# Designing a minibinder against a Pseudonocardia anti-sigma factor antagonist

The target is an anti-sigma factor antagonist from Pseudonocardia.

Target sequence: MSDGDHPTMSVAVRQENETTTVVTVQGEVDLLTARQLMDALEQVWLERPQVTCVVIDLSGVTFLGSSGLGVLADLAGRTTSHTPGGIGPAVRLVAPKDNDAVIRPWTTMNLQQILPLHEDVESALAAS

Starting binder sequence: MRRFKLNELEPEVVIERPGYAFGVFEEEIDGVPINLFVVYDKERNEYNALLRVGRNDVVIKADPEYFKERVEREIRRLLGLD

Modelled complex:
Amino acid sequence: MSDGDHPTMSVAVRQENETTTVVTVQGEVDLLTARQLMDALEQVWLERPQVTCVVIDLSGVTFLGSSGLGVLADLAGRTTSHTPGGIGPAVRLVAPKDNDAVIRPWTTMNLQQILPLHEDVESALAAS
Amino acid sequence: MRRFKLNELEPEVVIERPGYAFGVFEEEIDGVPINLFVVYDKERNEYNALLRVGRNDVVIKADPEYFKERVEREIRRLLGLD
């Protein structure tokens, strides 16, 4: 067992427009870092309650564990969120087809119809 | 052999949708994280799950009556408890 003295995930946030935020994720998404991702999203919602769409760009993800999948499914599948009034933004997921670390669960578990994964940010934004 | 109870597969997150249900189970045994992401397909009456033990994963597809047994067997195998 080795301690974690090196950051394994980073999150970058940018506003695409008044109502759309893009969150870019790099590195490993596991139990600890999935909490960090959720915290970052909650901060976006607290600071910008008029955001109605969040795109989570997983193109830089090198490992996606079961806890990470659970957080993503929760975010993308909810009809409400923690925002005041009980209505949260739509969440869209992005990963290119050559990112096997992210794509593998979708191909092995047939997730696409129930948890859509877009190939790039442009495609995810067009789906809104 | 270490025992654990799979009625604790009640996931920390349960998401119900037409046709499907999602769940996550998280546990730690002797410092080894155990994570399970479950999709229940209501039309096919079938569990489809990604089990991670440490950094090893396996996909489990099983009918409901065998699902717990399959998960327990894979956890024991990946922990070296067999």

All structures and binding outcomes described here come from computation, not measurement.

## The binder's strands opposite target Ala73, Met109 and Ile114

Round 1 makes the replacement p.Asn48Val in the starting binder, our first template. Asn48, on strand 4, lies against target Met109 and hydrogen-bonds to its backbone. The variant is predicted to bind about as well, and the template stays. Val48 still touches Met109 but cannot make the hydrogen bond, and a salt bridge from binder Arg55 to target Glu28 also disappears. Neither bond seems essential here.

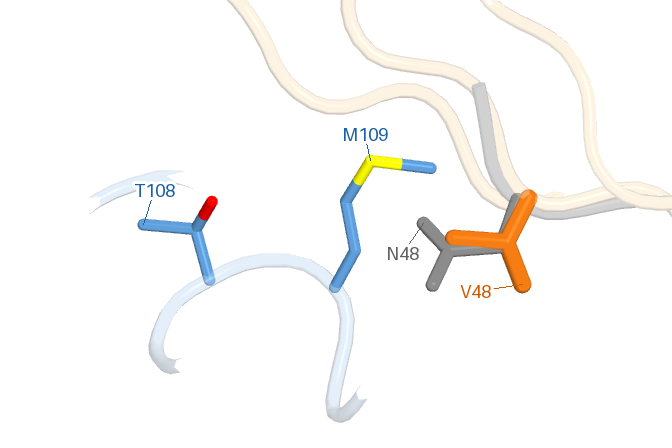
The replacement p.Asn48Val near target Thr108 and Met109, with the old side chain in gray, the new one in orange and target residues in blue. Each close-up shows one of several predicted models, with close polar atoms joined by dashes; the text follows the consensus of the predictions, so the two can differ.

Round 2 tests p.Phe22Arg on strand 2, where the phenylalanine ring rests on target Ile114. This design is predicted to bind worse and is set aside. It cannot be placed reliably on the target, so its contacts are unknown. A charged side chain is probably a poor partner for the hydrocarbon surface of isoleucine.

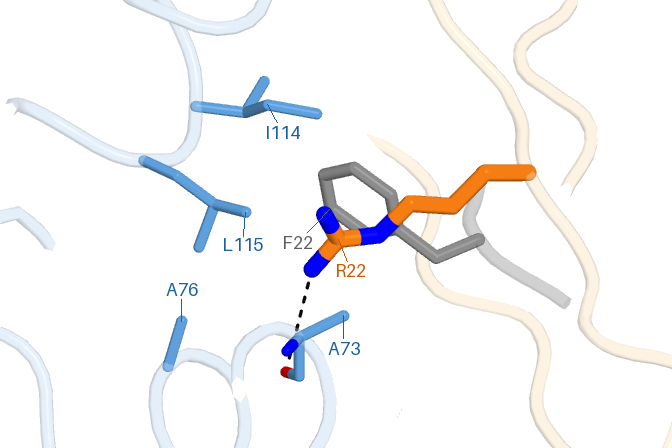
The site of p.Phe22Arg, with target Ala73, Ala76, Ile114 and Leu115.

Round 3 brings p.Arg17His to strand 1. Arg17 contacts target Gly77 and donates a hydrogen bond to its backbone. Predicted binding is essentially unchanged, and the template keeps arginine. His17 only grazes target Ile114, and the binder's Arg55 again loses its salt bridge. The bond to Gly77 may be worth little because water can satisfy an accessible backbone group just as well.

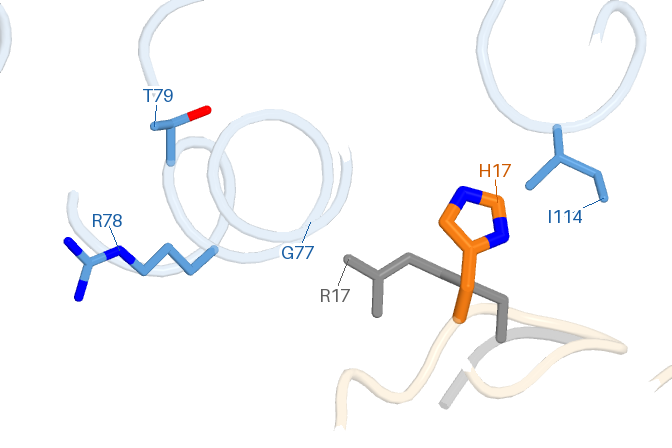
A view of p.Arg17His with target Gly77, Arg78, Thr79 and Ile114.

In round 4, p.Ile15Tyr alters a strand 1 residue that sits against target Ala73. The variant is predicted to bind neither better nor worse and is not kept. Tyr15 retains Ala73 and reaches target Gly77 too. There appears to be room for a ring, but added contact need not be a gain.

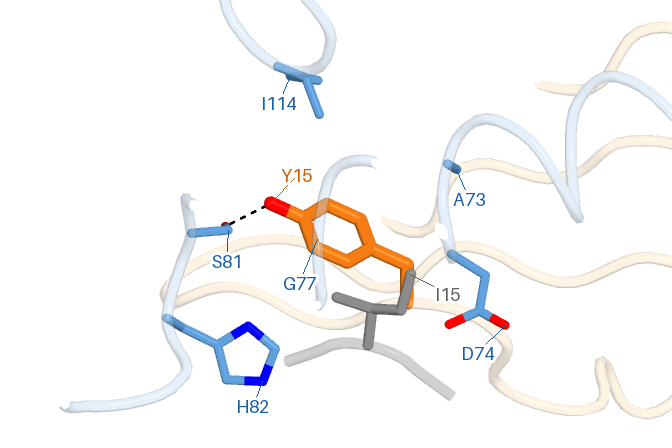
The replacement p.Ile15Tyr among target Ala73, Asp74, Gly77, Ser81, His82 and Ile114.

Round 5 returns to the binder's Phe22, the ring lying on target Ile114, with p.Phe22Leu. The design is predicted to bind far better and becomes the template. Leu22 itself only brushes target Leu111 and Ile114, but the whole binder shifts. Its Val14 now meets target Gly70, its Ile15 meets target Ile114, and its Val24 meets target Ser66. Meanwhile, binder Phe37 leaves target Ala73, and binder Asn48 eases away from target Met109.

A plausible reading is that leucine keeps the nonpolar character that arginine lacks, while its smaller size lets the neighbouring strands settle differently against the target.

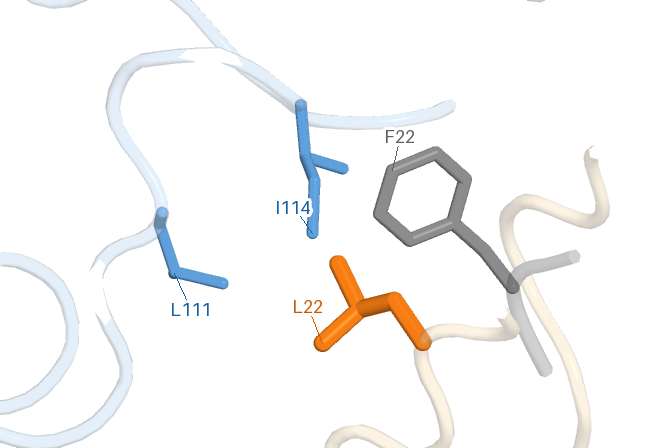
A close-up of p.Phe22Leu beside target Leu111 and Ile114.

## Around target Ser66 and Gly77

Round 6 introduces p.Arg52Thr on strand 4. Arg52 lies along target Phe63 and hydrogen-bonds to the backbone of target Leu64. The prediction is for worse binding, so arginine stays. Thr52 bonds to both the backbone and side chain of target Ser66, and the binder shifts again, trading the contacts that its Val14, Ile15 and Val24 gained in round 5 for others. Arginine's long reach to the target loop may help hold the more favorable arrangement.

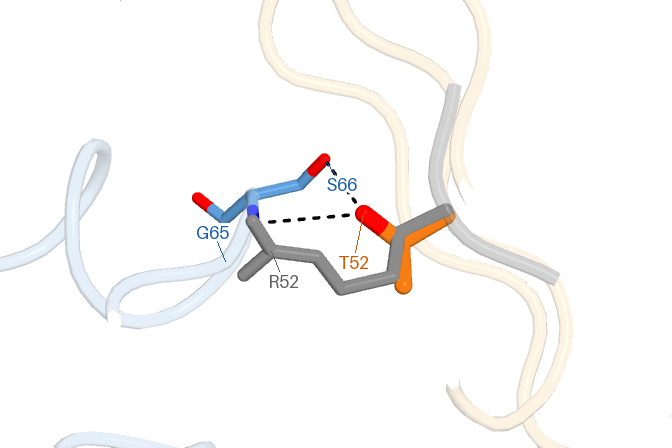
The replacement p.Arg52Thr near target Gly65 and Ser66, with the old binder laid onto the new pose.

Round 7 tries p.Arg17Gln, at a residue that now only skims target Gly77. Predicted binding holds level, and the template stands. Gln17 finds no lasting partner on the target, which suggests, as round 3 does, that this position contributes little.

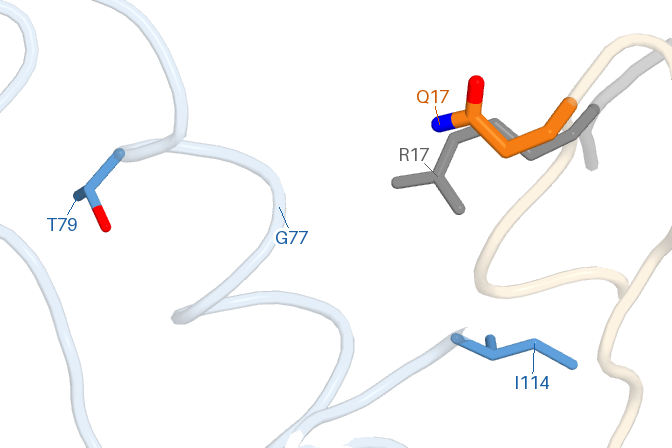
The site of p.Arg17Gln, with target Gly77, Thr79 and Ile114.

Round 8 makes p.Asn35Phe on strand 3. Asn35 fits against target Gly65 and Ser66, hydrogen-bonding to the serine's backbone and hydroxyl. The variant is predicted to bind far worse and is dropped. No dependable bound arrangement emerges. Phenylalanine cannot reproduce the amide's hydrogen bonds, and its ring is probably too bulky so near the target's backbone.

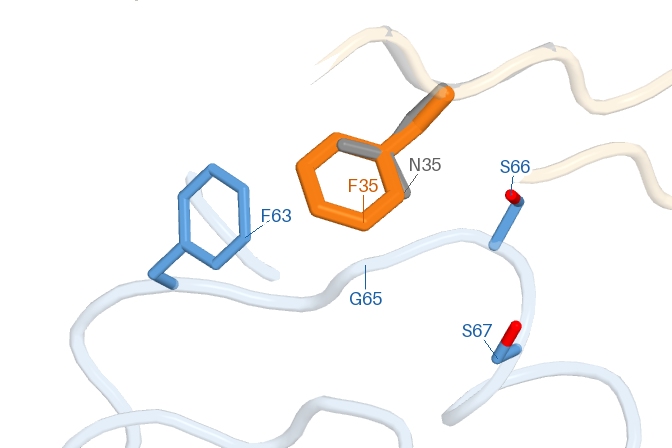
The p.Asn35Phe variant laid onto the earlier design's pose, with target Phe63, Gly65, Ser66 and Ser67.

## The target surface from Arg104 to Leu115

In round 9 the replacement is p.Val39Arg, on strand 3, where valine makes nonpolar contact with target Met109 and Ile114. This design is predicted to bind better and becomes the template, carrying Leu22 with it. Arg39 stays against Met109 and adds hydrogen bonds to the backbone of target Met109 and Asn110. Elsewhere, binder Leu50 gains contact with target Thr108, and binder Arg52 and Arg55 bond to the target backbone at Ala101 and Thr62, respectively. Binder Ile15 loses target Ile114.

Met109 ends a target helix, where backbone carbonyls often lack partners. Arginine likely suits the spot because its tip can donate to those oxygens while its hydrocarbon stem lies along the methionine.

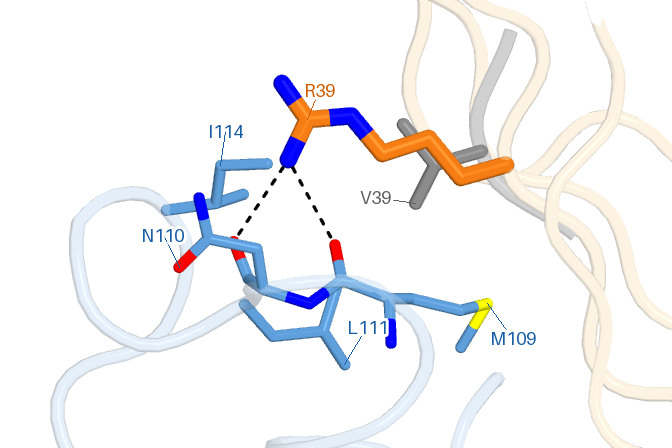
A view of p.Val39Arg with target Met109, Asn110, Leu111 and Ile114.

Round 10 tests p.Ile15Pro, with Ile15 now touching target Ala73 and Leu115. Much worse binding is predicted, and isoleucine remains. The variant's position on the target is uncertain. Since tyrosine is tolerated here on the starting template, the likely trouble is the backbone: proline lacks an amide hydrogen and tends to distort a strand.

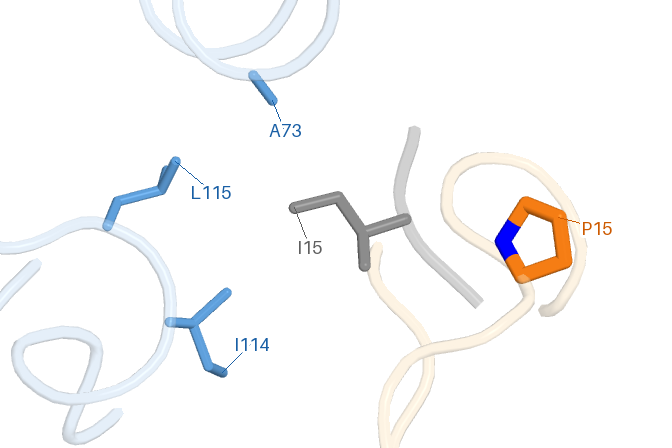
The p.Ile15Pro variant laid onto the earlier design's pose, with target Ala73, Ile114 and Leu115.

Round 11 makes p.Phe37His on strand 3. Phe37 spans target Gly65, Ser66, Leu69, Pro105 and Met109. The design is predicted to bind far worse and is discarded. His37 keeps these neighbours except Pro105, and the backbone of binder Leu36 gains a bond to Ser66. However, binder Asn35 loses Gly65, and binder Arg55 loses target Thr62 and Phe63. A polar ring probably pays a price for shedding water in this largely nonpolar site.

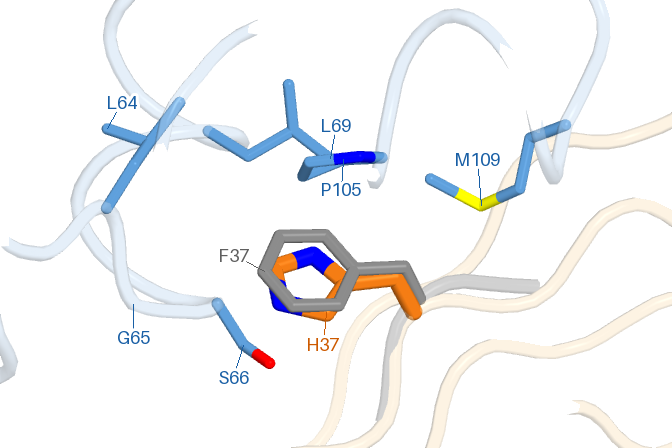
The replacement p.Phe37His among target Leu64, Gly65, Ser66, Leu69, Pro105 and Met109.

Round 12 moves to strand 5 with p.Asp57His. Asp57 rests against target Arg104 and forms a salt bridge with it. Predicted binding is far worse, so aspartate stays. His57 still hydrogen-bonds to Arg104, but a mostly neutral ring offers no opposite charge. Binder Val24 gains target Gly70, while binder Arg55 lets go of target Thr62 and Phe63. The charge pair appears to matter more than a hydrogen bond alone.

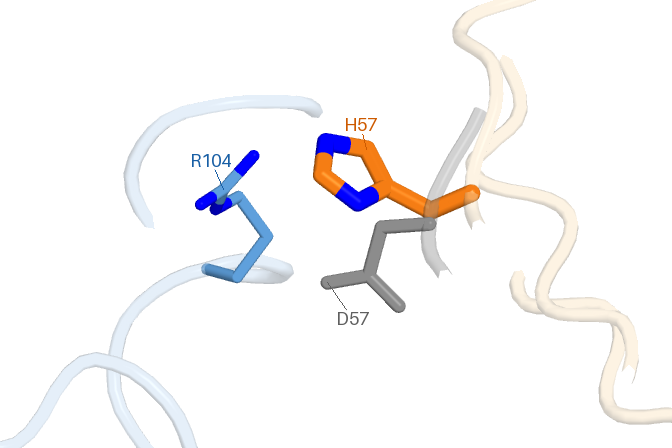
A close-up of p.Asp57His beside target Arg104.

Round 13 introduces p.Tyr20Trp on strand 2, where tyrosine leans on target Ile114. The variant is predicted to bind much like the template, which is retained. Trp20 covers the same residue, so either aromatic ring seems to supply enough nonpolar surface.

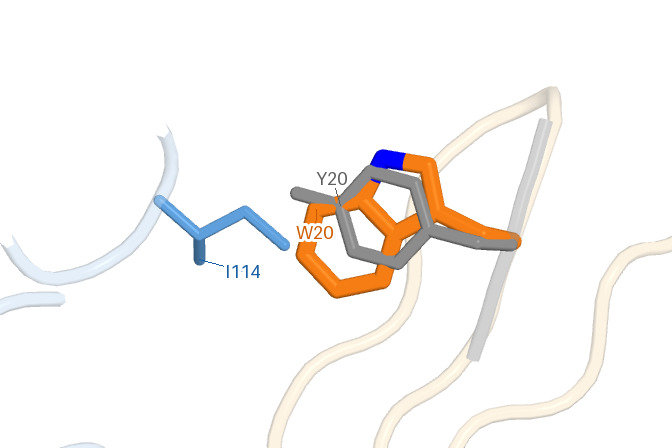
The site of p.Tyr20Trp, with target Ile114.

## The binder's strands 2 and 3 at target Ser66

Round 14 tries p.Phe37Asn, replacing the ring that contacts target Gly65, Ser66, Leu69, Pro105 and Met109. This design is predicted to bind worse and is not adopted. Asn37 touches Leu69 and Met109 and hydrogen-bonds to Ser66, which also gains a bond from the backbone of binder Leu36. But Ser66 loses bonds to the binder's Phe25 backbone and Asn35, and Asn35 parts from Gly65.

Both polar replacements at position 37 give up Pro105, which supports a need for a large nonpolar side chain. The contacts do not clearly explain why asparagine costs less than histidine.

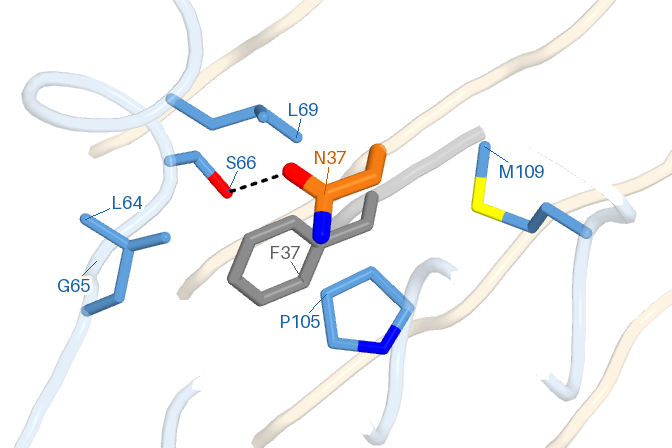
A view of p.Phe37Asn with target Leu64, Gly65, Ser66, Leu69, Pro105 and Met109.

In round 15, p.Asn35Asp changes the amide that touches target Gly65 and bonds to the backbone and hydroxyl of target Ser66. The prediction is far worse binding, and the template keeps asparagine. Asp35 still touches Ser66 and bonds to its hydroxyl, but the backbone bond and the Gly65 contact are gone. Binder Arg52 and Arg55 also lose the bonds gained in round 9. Aspartate is almost the same size as asparagine, so together with round 8 this suggests that the site needs a neutral group able to both donate and accept hydrogen bonds.

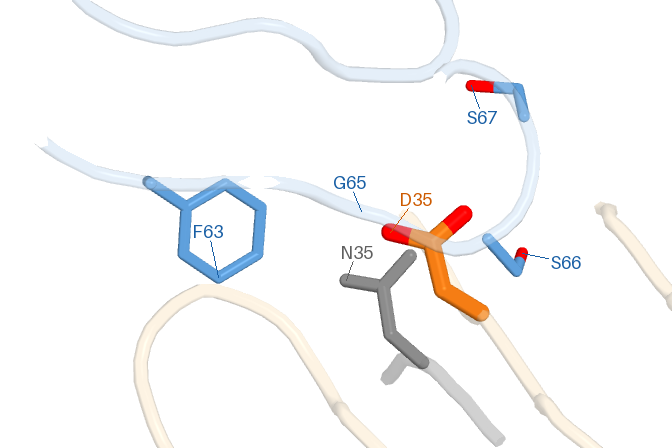
The replacement p.Asn35Asp near target Phe63, Gly65, Ser66 and Ser67.

Round 16 makes p.Phe25Ser on strand 2, at a residue whose backbone hydrogen-bonds to target Ser66. No real change in binding is predicted, and the template stays. Ser25 keeps that bond, presumably because it does not involve the side chain. Other contacts rearrange with no evident net effect: for example, binder Glu26 gains a bond to Ser66, while binder Ile15 loses target Ala73.

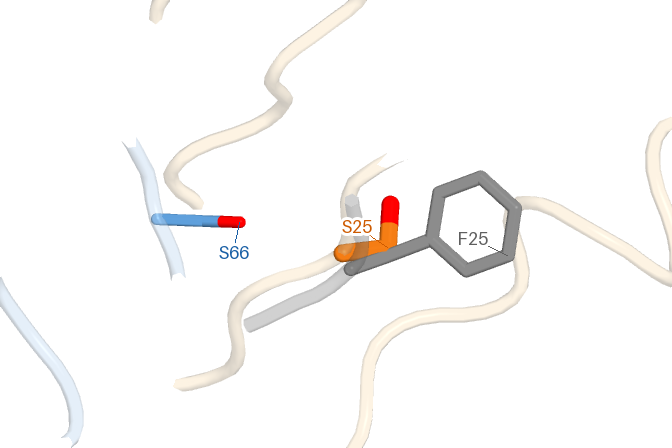
A close-up of p.Phe25Ser beside target Ser66.

## Binder positions 48 and 17, on strands 4 and 1

Round 17 tests p.Asn48Asp. In this template, Asn48 has only glancing contact with target Thr108 and Met109. The variant is predicted to bind about equally well and is not carried forward. Asp48 touches the same residues just as lightly. The same chemical change that is costly at position 35 is tolerated here, probably because this side chain is so loosely engaged.

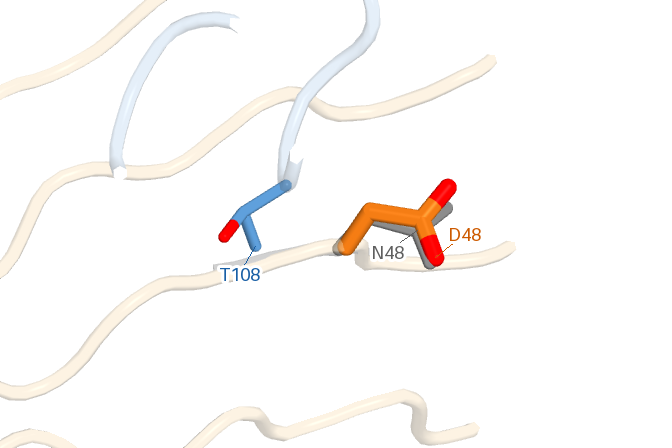
The site of p.Asn48Asp, with target Thr108.

Round 18 introduces p.Arg17Lys, where arginine now has no persistent contact with the target. Predicted binding stays about where it is, and arginine is kept. Lys17 has no steady partner either. Like histidine and glutamine, it points to a permissive position at the rim.

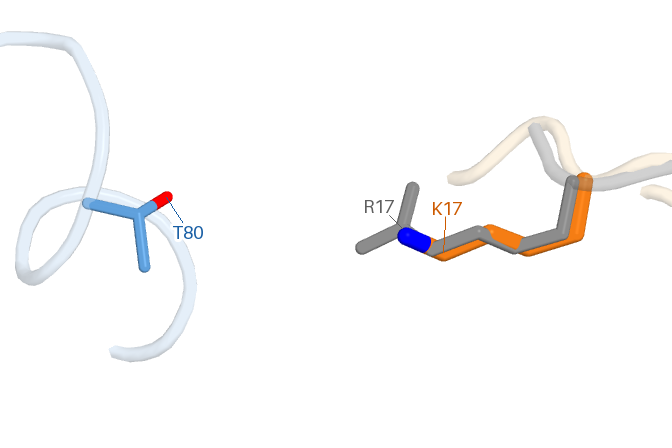
A view of p.Arg17Lys with target Thr80.

## The interface as a whole

The best design is the template from round 9, carrying p.Phe22Leu and p.Val39Arg. It is predicted to bind far better than the starting binder, and its interface is modelled with confidence.

Final binder sequence: MRRFKLNELEPEVVIERPGYALGVFEEEIDGVPINLFVRYDKERNEYNALLRVGRNDVVIKADPEYFKERVEREIRRLLGLD

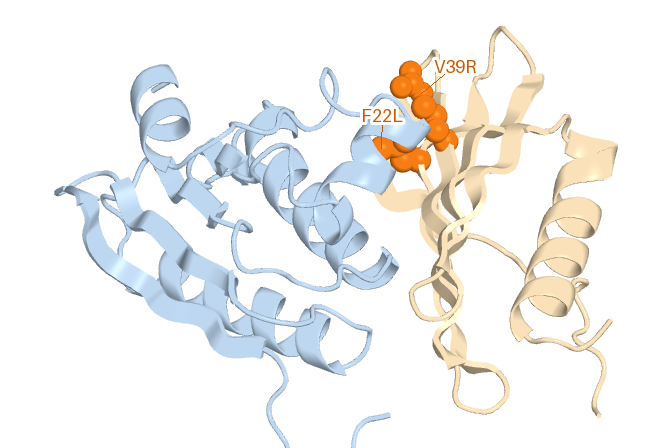
The whole final complex, with the target in pale blue, the binder in pale orange and the side chains from p.Phe22Leu and p.Val39Arg as orange spheres.

The predictions favor a binder whose strands combine nonpolar contact with well-placed polar groups. At binder position 37 they favor a large nonpolar ring against target Leu69, Pro105 and Met109. At position 22, beside target Leu111 and Ile114, leucine is preferred to a bulkier ring or a positive charge.

Among the binder's polar positions, they favor a neutral amide at 35 for target Ser66 and a negative charge at 57 for target Arg104. Long hydrogen-bond donors suit positions 39 and 52, where arginines reach the target's backbone at Met109 and Asn110, and at Leu64 and Ala101, respectively.

The predictions argue against proline at binder position 15, arginine at 22, a bulky ring or an acid at 35, polar residues at 37, a short side chain such as threonine at 52, and loss of the charge at 57. Positions 17, 20, 25 and 48 accept the replacements tried, with no predicted gain.